Mutating a minibinder against a bacterial DUF1415 protein

A tryptophan sits on one of the helices of the target, a bacterial DUF1415 domain-containing protein, in a site it shares with leucines, valine and several polar side chains. An 89-residue minibinder met this site with its second and third helices. All structures and binding effects described here were computed, and none was measured in a laboratory.

Target sequence: MVVGLNLCPFSHNVIAQDQVYYAICDATIDAQLKQFYVNELQRLLGANENDVATSLLMFTRGLEEFDDYLDLLDWFQQLLEKAELTEHVQLASFHPQYQFEGVAANDLSHFTNRSPYPTIHLLRQDQMTKALAHVLDPKKIYIDNIKTLNKLGRQQVEALCPWGK

Starting binder: DEIMEELDAVIEWFERRGRRDIDAREIFEFLRSQYQSAQDNPSQLRFLRRILRVIVEEALDFFEDQPDDDGEDNSDVIELLRDLLDLLN

Predicted starting complex, target first:
Amino acid sequence: MVVGLNLCPFSHNVIAQDQVYYAICDATIDAQLKQFYVNELQRLLGANENDVATSLLMFTRGLEEFDDYLDLLDWFQQLLEKAELTEHVQLASFHPQYQFEGVAANDLSHFTNRSPYPTIHLLRQDQMTKALAHVLDPKKIYIDNIKTLNKLGRQQVEALCPWGK
Amino acid sequence: DEIMEELDAVIEWFERRGRRDIDAREIFEFLRSQYQSAQDNPSQLRFLRRILRVIVEEALDFFEDQPDDDGEDNSDVIELLRDLLDLLN
Repeated sequence: MVVGLNLCPFSHNVIAQDQVYYAICDATIDAQLKQFYVNELQRLLGANENDVATSLLMFTRGLEEFDDYLDLLDWFQQLLEKAELTEHVQLASFHPQYQFEGVAANDLSHFTNRSPYPTIHLLRQDQMTKALAHVLDPKKIYIDNIKTLNKLGRQQVEALCPWGK
Repeated sequence: DEIMEELDAVIEWFERRGRRDIDAREIFEFLRSQYQSAQDNPSQLRFLRRILRVIVEEALDFFEDQPDDDGEDNSDVIELLRDLLDLLN
């Protein structure tokens, strides 16, 4: 959905290919989910950005409940902060039932972050900065994405995202 | 190398406790493996030391909050974790 609807400028600059590392985790136990995250974080930090520009971590069995996903996401984020790695990496979060805090439950904007599986996107700060250097107003990207969702309407958005019902 | 030895001591303590601490043991075994693999990459090793420090601090907070009960004295693992934390400083 994000790439197909042109919702992320970083995705356009990077998804041209073999520079995205796709990692799949089918674990359900917190310790194994945490090990997976740390392993992929280390892979990204240790790799040349020309080889691995960004990583997508997909969870195929665990974290189906959004609240469980949020609890683990908080741990992932706190690890970055406590390890002083936020200057290198940021996280983008996606979930089949994603909901923005403080936004009405039926708002179509939630679909900007809905995905077939629970997903964490590991983004390099340097590449995000480069991608945004070509954008005059980064907030406009978010506004334009919401406008696109509103133009499609609920029925068509739900047809494109059947996992998010 | 001293970090590797202290990691081994922490892992051995968890092994003696059996299944009660299996999740923590697995995380420390994983981190030990990552630390060993990173020896030839100074930048990666530096980041991993930061990650390990956070995990050790988390474990230390957990054991320091546990009441001393049922015949298990957590003072040994607390001392081991404090020694490891000092090495990661």

Each candidate added one binder mutation to the working design, the best version so far, and was compared with it.

The first candidate was D23Y, in helix 2, where the aspartate rested against target A31. The prediction for D23Y was that binding stayed about flat. The tyrosine reached target I29 as well as A31, but the extra contact brought no clear benefit, and the starting binder remained the working design.

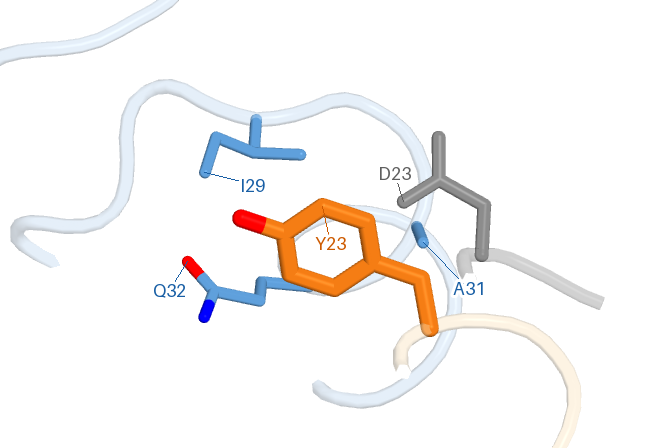
D23Y near target I29, A31 and Q32, with the old side chain in gray, the new one in orange and target residues in blue. The close-ups each come from a single predicted structure, whose polar contacts are dashed; the description keeps to bonds found in a majority of the models.

F47Y added a hydroxyl to a helix 3 phenylalanine that lay against target L45, L85 and H88. Predicted affinity after F47Y was essentially unchanged. Tyrosine kept the same partners, suggesting that the hydroxyl was tolerated but added little. F47 stayed.

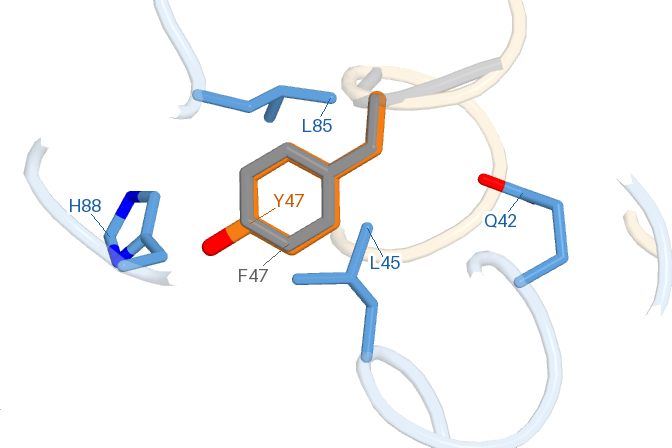
F47Y with target Q42, L45, L85 and H88.

R50I replaced a helix 3 arginine that touched target A83 and hydrogen bonded to the backbone of target E84. Where R50I was made, modeled affinity fell sharply. Isoleucine still touched A83, but its hydrocarbon side chain could not donate a hydrogen bond. Binder Q34 and Q44 also lost their hydrogen bonds and binder F47 changed partners, so the arginine may have helped position the whole binder. R50 was retained.

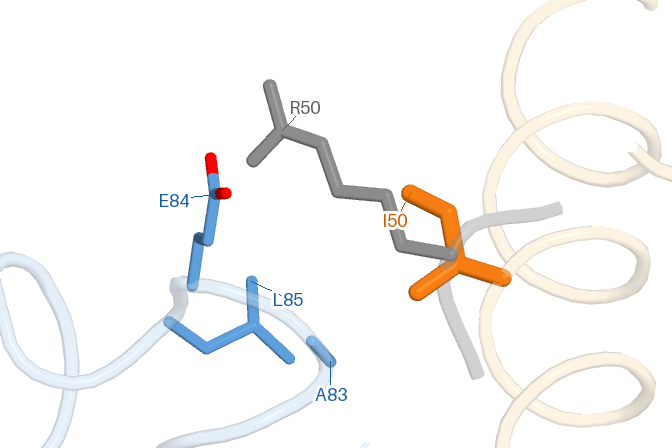
R50I with target A83, E84 and L85.

F47I exchanged the ring beside target L45, L85 and H88 for a branched aliphatic group. Relative to the working design, this was predicted to be a roughly equivalent binder. Isoleucine kept both leucines but not H88, while binder I51 lost target Q42 and L79. Hydrophobic contact with the leucines apparently sufficed, and the working design stood.

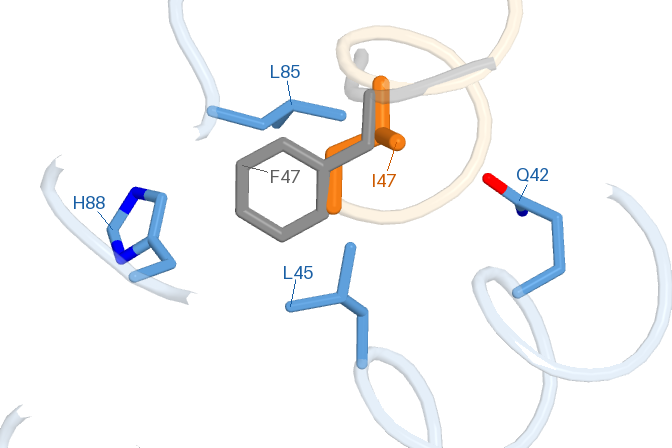
F47I with target Q42, L45, L85 and H88.

E58V altered a helix 3 glutamate that both lay against target W75 and hydrogen bonded to it. The modeled complex suggested that E58V loosened binding greatly. Valine made no lasting contact with the target. It was probably too short to reach the ring, and it could not accept a hydrogen bond from the indole NH. E58 was kept.

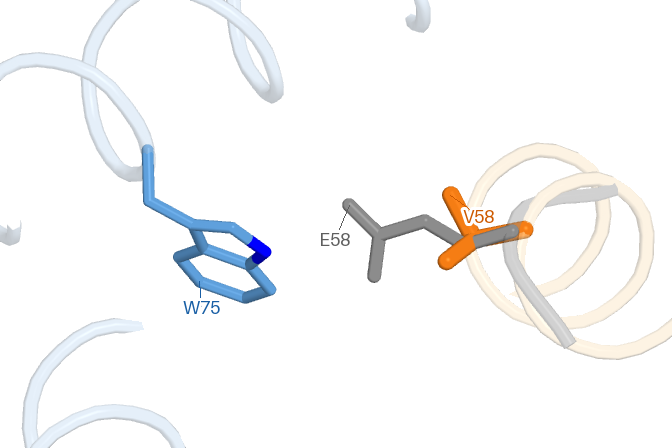
E58V with target W75.

F30A removed a helix 2 ring that covered target Q35, V38 and N39. With F30A built in, the target was expected to find the binder much the same partner. Alanine touched only Q35, but binder I27 now met target K34 and binder Q34 met target Q42, which may have offset the loss. The mutation was not adopted.

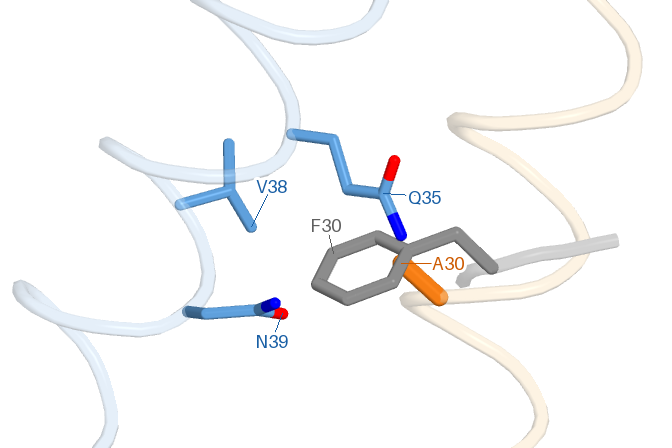
F30A with target Q35, V38 and N39.

Q34K put a positive charge on helix 2, where the glutamine hydrogen bonded to target N39. The computed call for Q34K was that binding held roughly level. Lysine also bonded to N39, so one donor seems to have stood in for another. Binder R53 gained a hydrogen bond to the backbone of target K82, without evident benefit. The working design did not change.

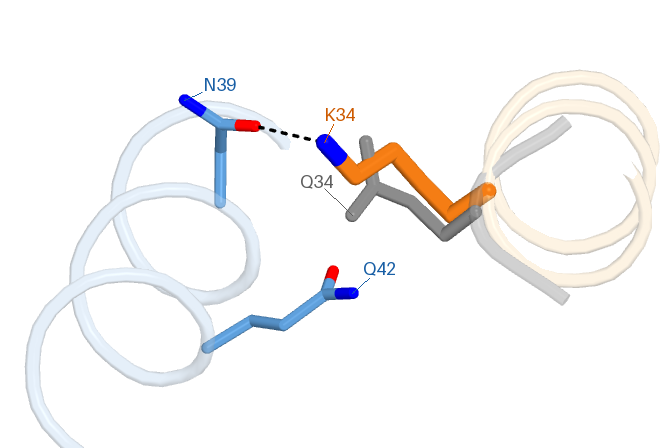
Q34K with target N39 and Q42.

Q44S shortened a helix 3 glutamine that hydrogen bonded to the backbone of target Q42. Affinity after Q44S was predicted to be about the same. The serine bonded to Q42 through its own backbone, perhaps making a long side chain unnecessary. Q44 remained.

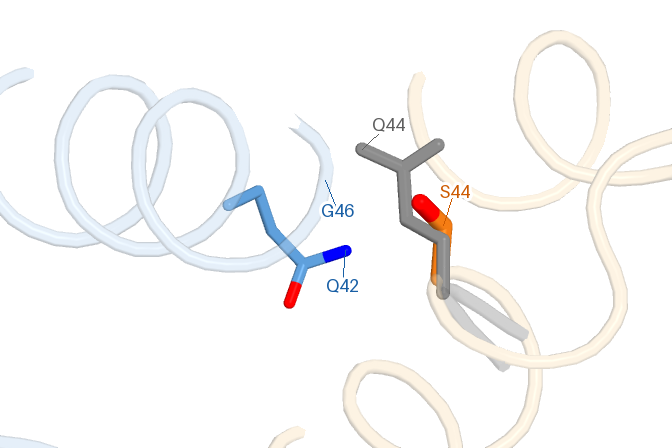
Q44S with target Q42 and G46.

Q34I placed a nonpolar side chain where the binder's glutamine bonded to target N39. With this mutation, modeled affinity climbed. Isoleucine gave up the hydrogen bond and only grazed target V38 and N39. Elsewhere, binder Q44 settled against target Q42, and binder I51 moved from Q42 to target L41. The gain may have come from this resettling, since the isoleucine's own contacts explained little. The Q34I variant became the working design.

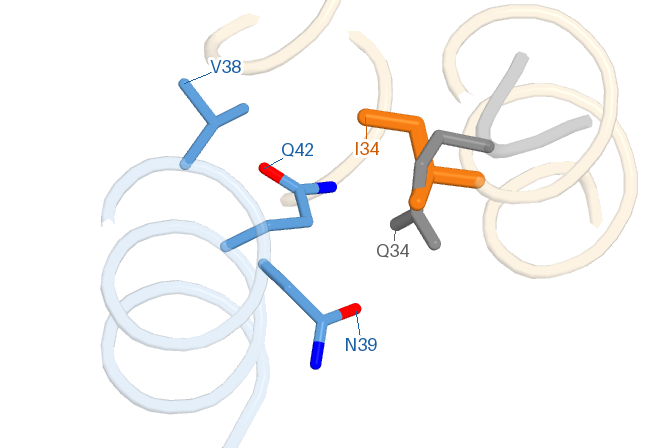
Q34I with target V38, N39 and Q42.

F30S put a small polar residue in place of the ring over target Q35, V38 and N39. Relative to the new working design, it made a poorer predicted binder. Serine touched only Q35, although binder I34 now leaned on target N39 and Q42. Alanine had shed the same contacts harmlessly, so losing the ring was not a full explanation. Serine's polarity, its weaker helix preference or the neighboring I34 could have made the difference. F30 stayed.

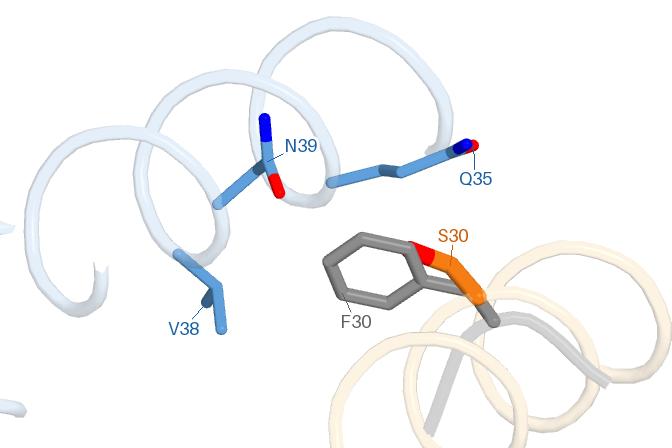
F30S with target Q35, V38 and N39.

I27R swapped a helix 2 isoleucine that touched target A31 for a long, charged residue. The modeled complex suggested that I27R tightened binding. The arginine had no persistent target partner, but binder I55 came against target V38, and binder Q44 rearranged its contact with target Q42 to form a side-chain hydrogen bond. The benefit was probably indirect, perhaps because arginine is comfortable in solvent and let the helices settle differently. I27R joined Q34I in the working design.

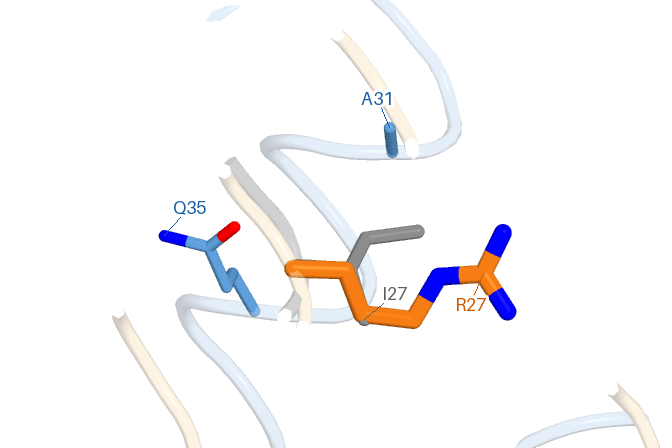
I27R with target A31 and Q35.

R50V placed a short, branched residue where arginine touched target A83 and bonded to the E84 backbone. With R50V built in, the target was expected to find the binder a far looser partner. No reliable bound arrangement emerged, so new contacts could not be read. As with isoleucine, the likely problem was the loss of arginine's reach and hydrogen bond. R50 was kept.

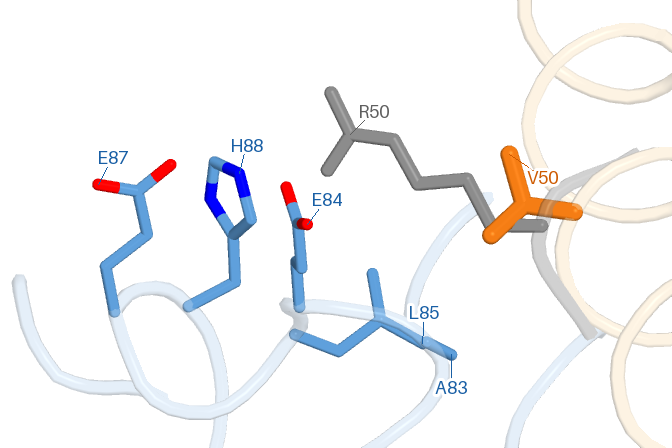
R50V with target A83, E84, L85, E87 and H88.

E58L offered leucine in place of the glutamate that touched and bonded to target W75. The prediction for E58L was that binding went down. Leucine reached the ring but made no hydrogen bond, and binder Q44 lost a bond to target Q42. Together with the valine result, this suggested that nonpolar contact alone could not replace the bond to W75. E58 remained.

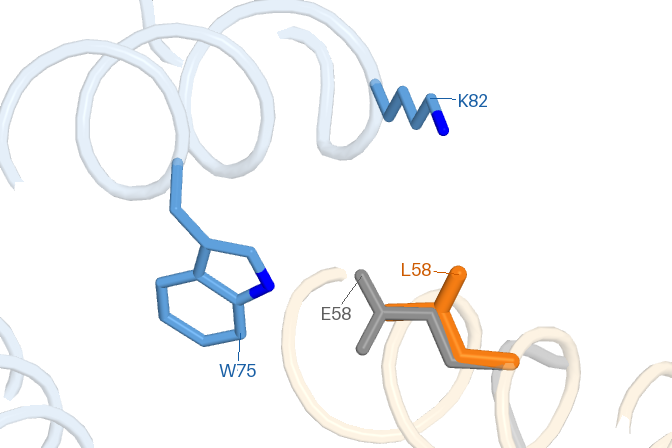
E58L with target W75 and K82.

F47W enlarged the ring that lay against target L45, L85 and H88. Computed affinity after F47W was reduced. Tryptophan kept the leucines but lost H88, and hydrogen bonds from binder N41 to the target G46 backbone and from binder Q44 to target Q42 disappeared. Isoleucine had lost H88 without penalty, so bulk disturbing the neighbors was the likelier cause. The mutation was dropped.

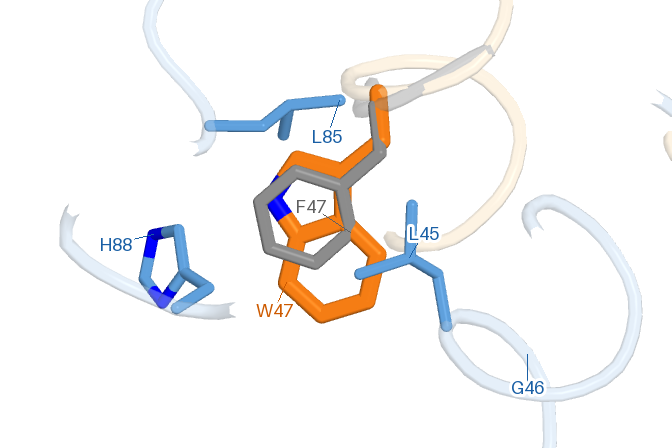
F47W with target L45, G46, L85 and H88.

I51T changed a helix 3 isoleucine nestled among target L41, L79 and L85. Where I51T was made, predicted affinity dropped steeply, and the binder could not be placed on the target with confidence. Threonine is smaller and carries a hydroxyl, so it would probably underfill this greasy patch and bury a polar group without a partner. I51 stayed.

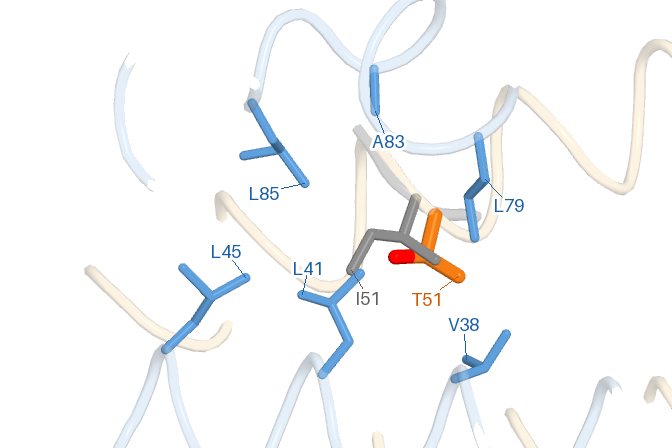
I51T laid onto the earlier design's pose, with target V38, L41, L45, L79, A83 and L85.

L48Y enlarged a helix 3 leucine that by then only brushed target Q42. Relative to the working design, L48Y made a poorer binder in the model. Tyrosine lay against Q42, as did binder Q44, and the backbone of binder I34 bonded to it, but binder I55 lost target V38. The ring may have traded hydrophobic contact for less useful contact with a polar residue. L48 was retained.

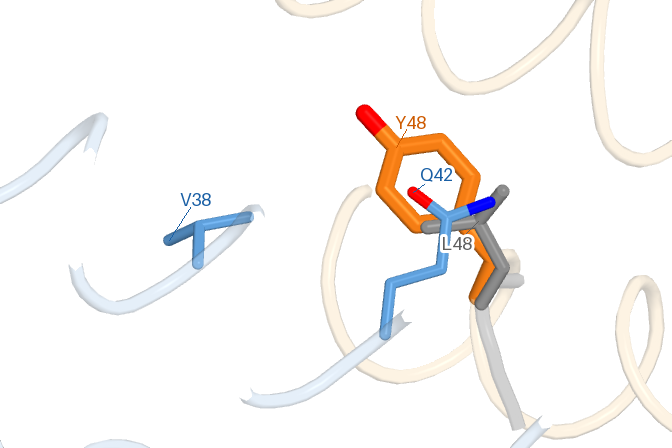
L48Y with target V38 and Q42.

The best design overall carried Q34I and I27R. It was predicted to bind far better than the starting binder, with a confidently modeled interface.

Final binder: DEIMEELDAVIEWFERRGRRDIDARERFEFLRSIYQSAQDNPSQLRFLRRILRVIVEEALDFFEDQPDDDGEDNSDVIELLRDLLDLLN

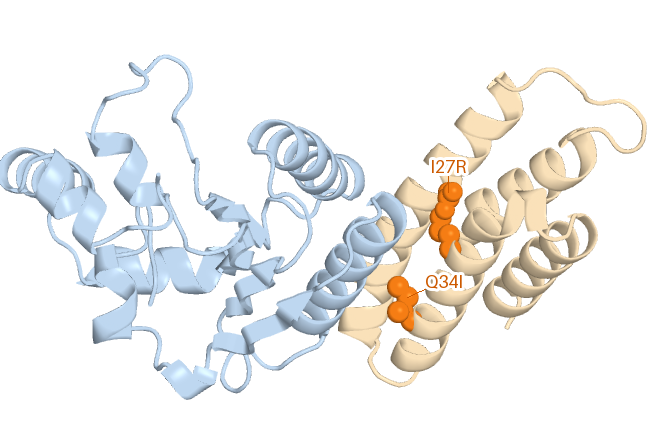
The final complex, with the target in pale blue, the binder in pale orange and the side chains that differ from the start as orange spheres.

For this target, the predictions favored a hydrophobic core on binder helix 3, flanked by hydrogen bonds. Position 51 suited isoleucine among target L41, L79 and L85, with binder V54 and I55 extending the nonpolar face. Position 47 accepted phenylalanine, tyrosine or isoleucine against target L45 and L85. The polar anchors were a long donor, R50, for the target's E84 backbone and an acceptor, E58, for its W75. On helix 2, the models preferred isoleucine at 34 and arginine at 27, apparently through indirect effects, while positions 23 and 44 tolerated the substitutions tried.

The predictions argued against aliphatic replacements at 50 or 58, a small polar residue at 51, tryptophan at 47, tyrosine at 48, and serine at 30 alongside I34. Added contacts alone did not reliably improve predicted binding, so the designs favored were those that kept the core and both anchors intact.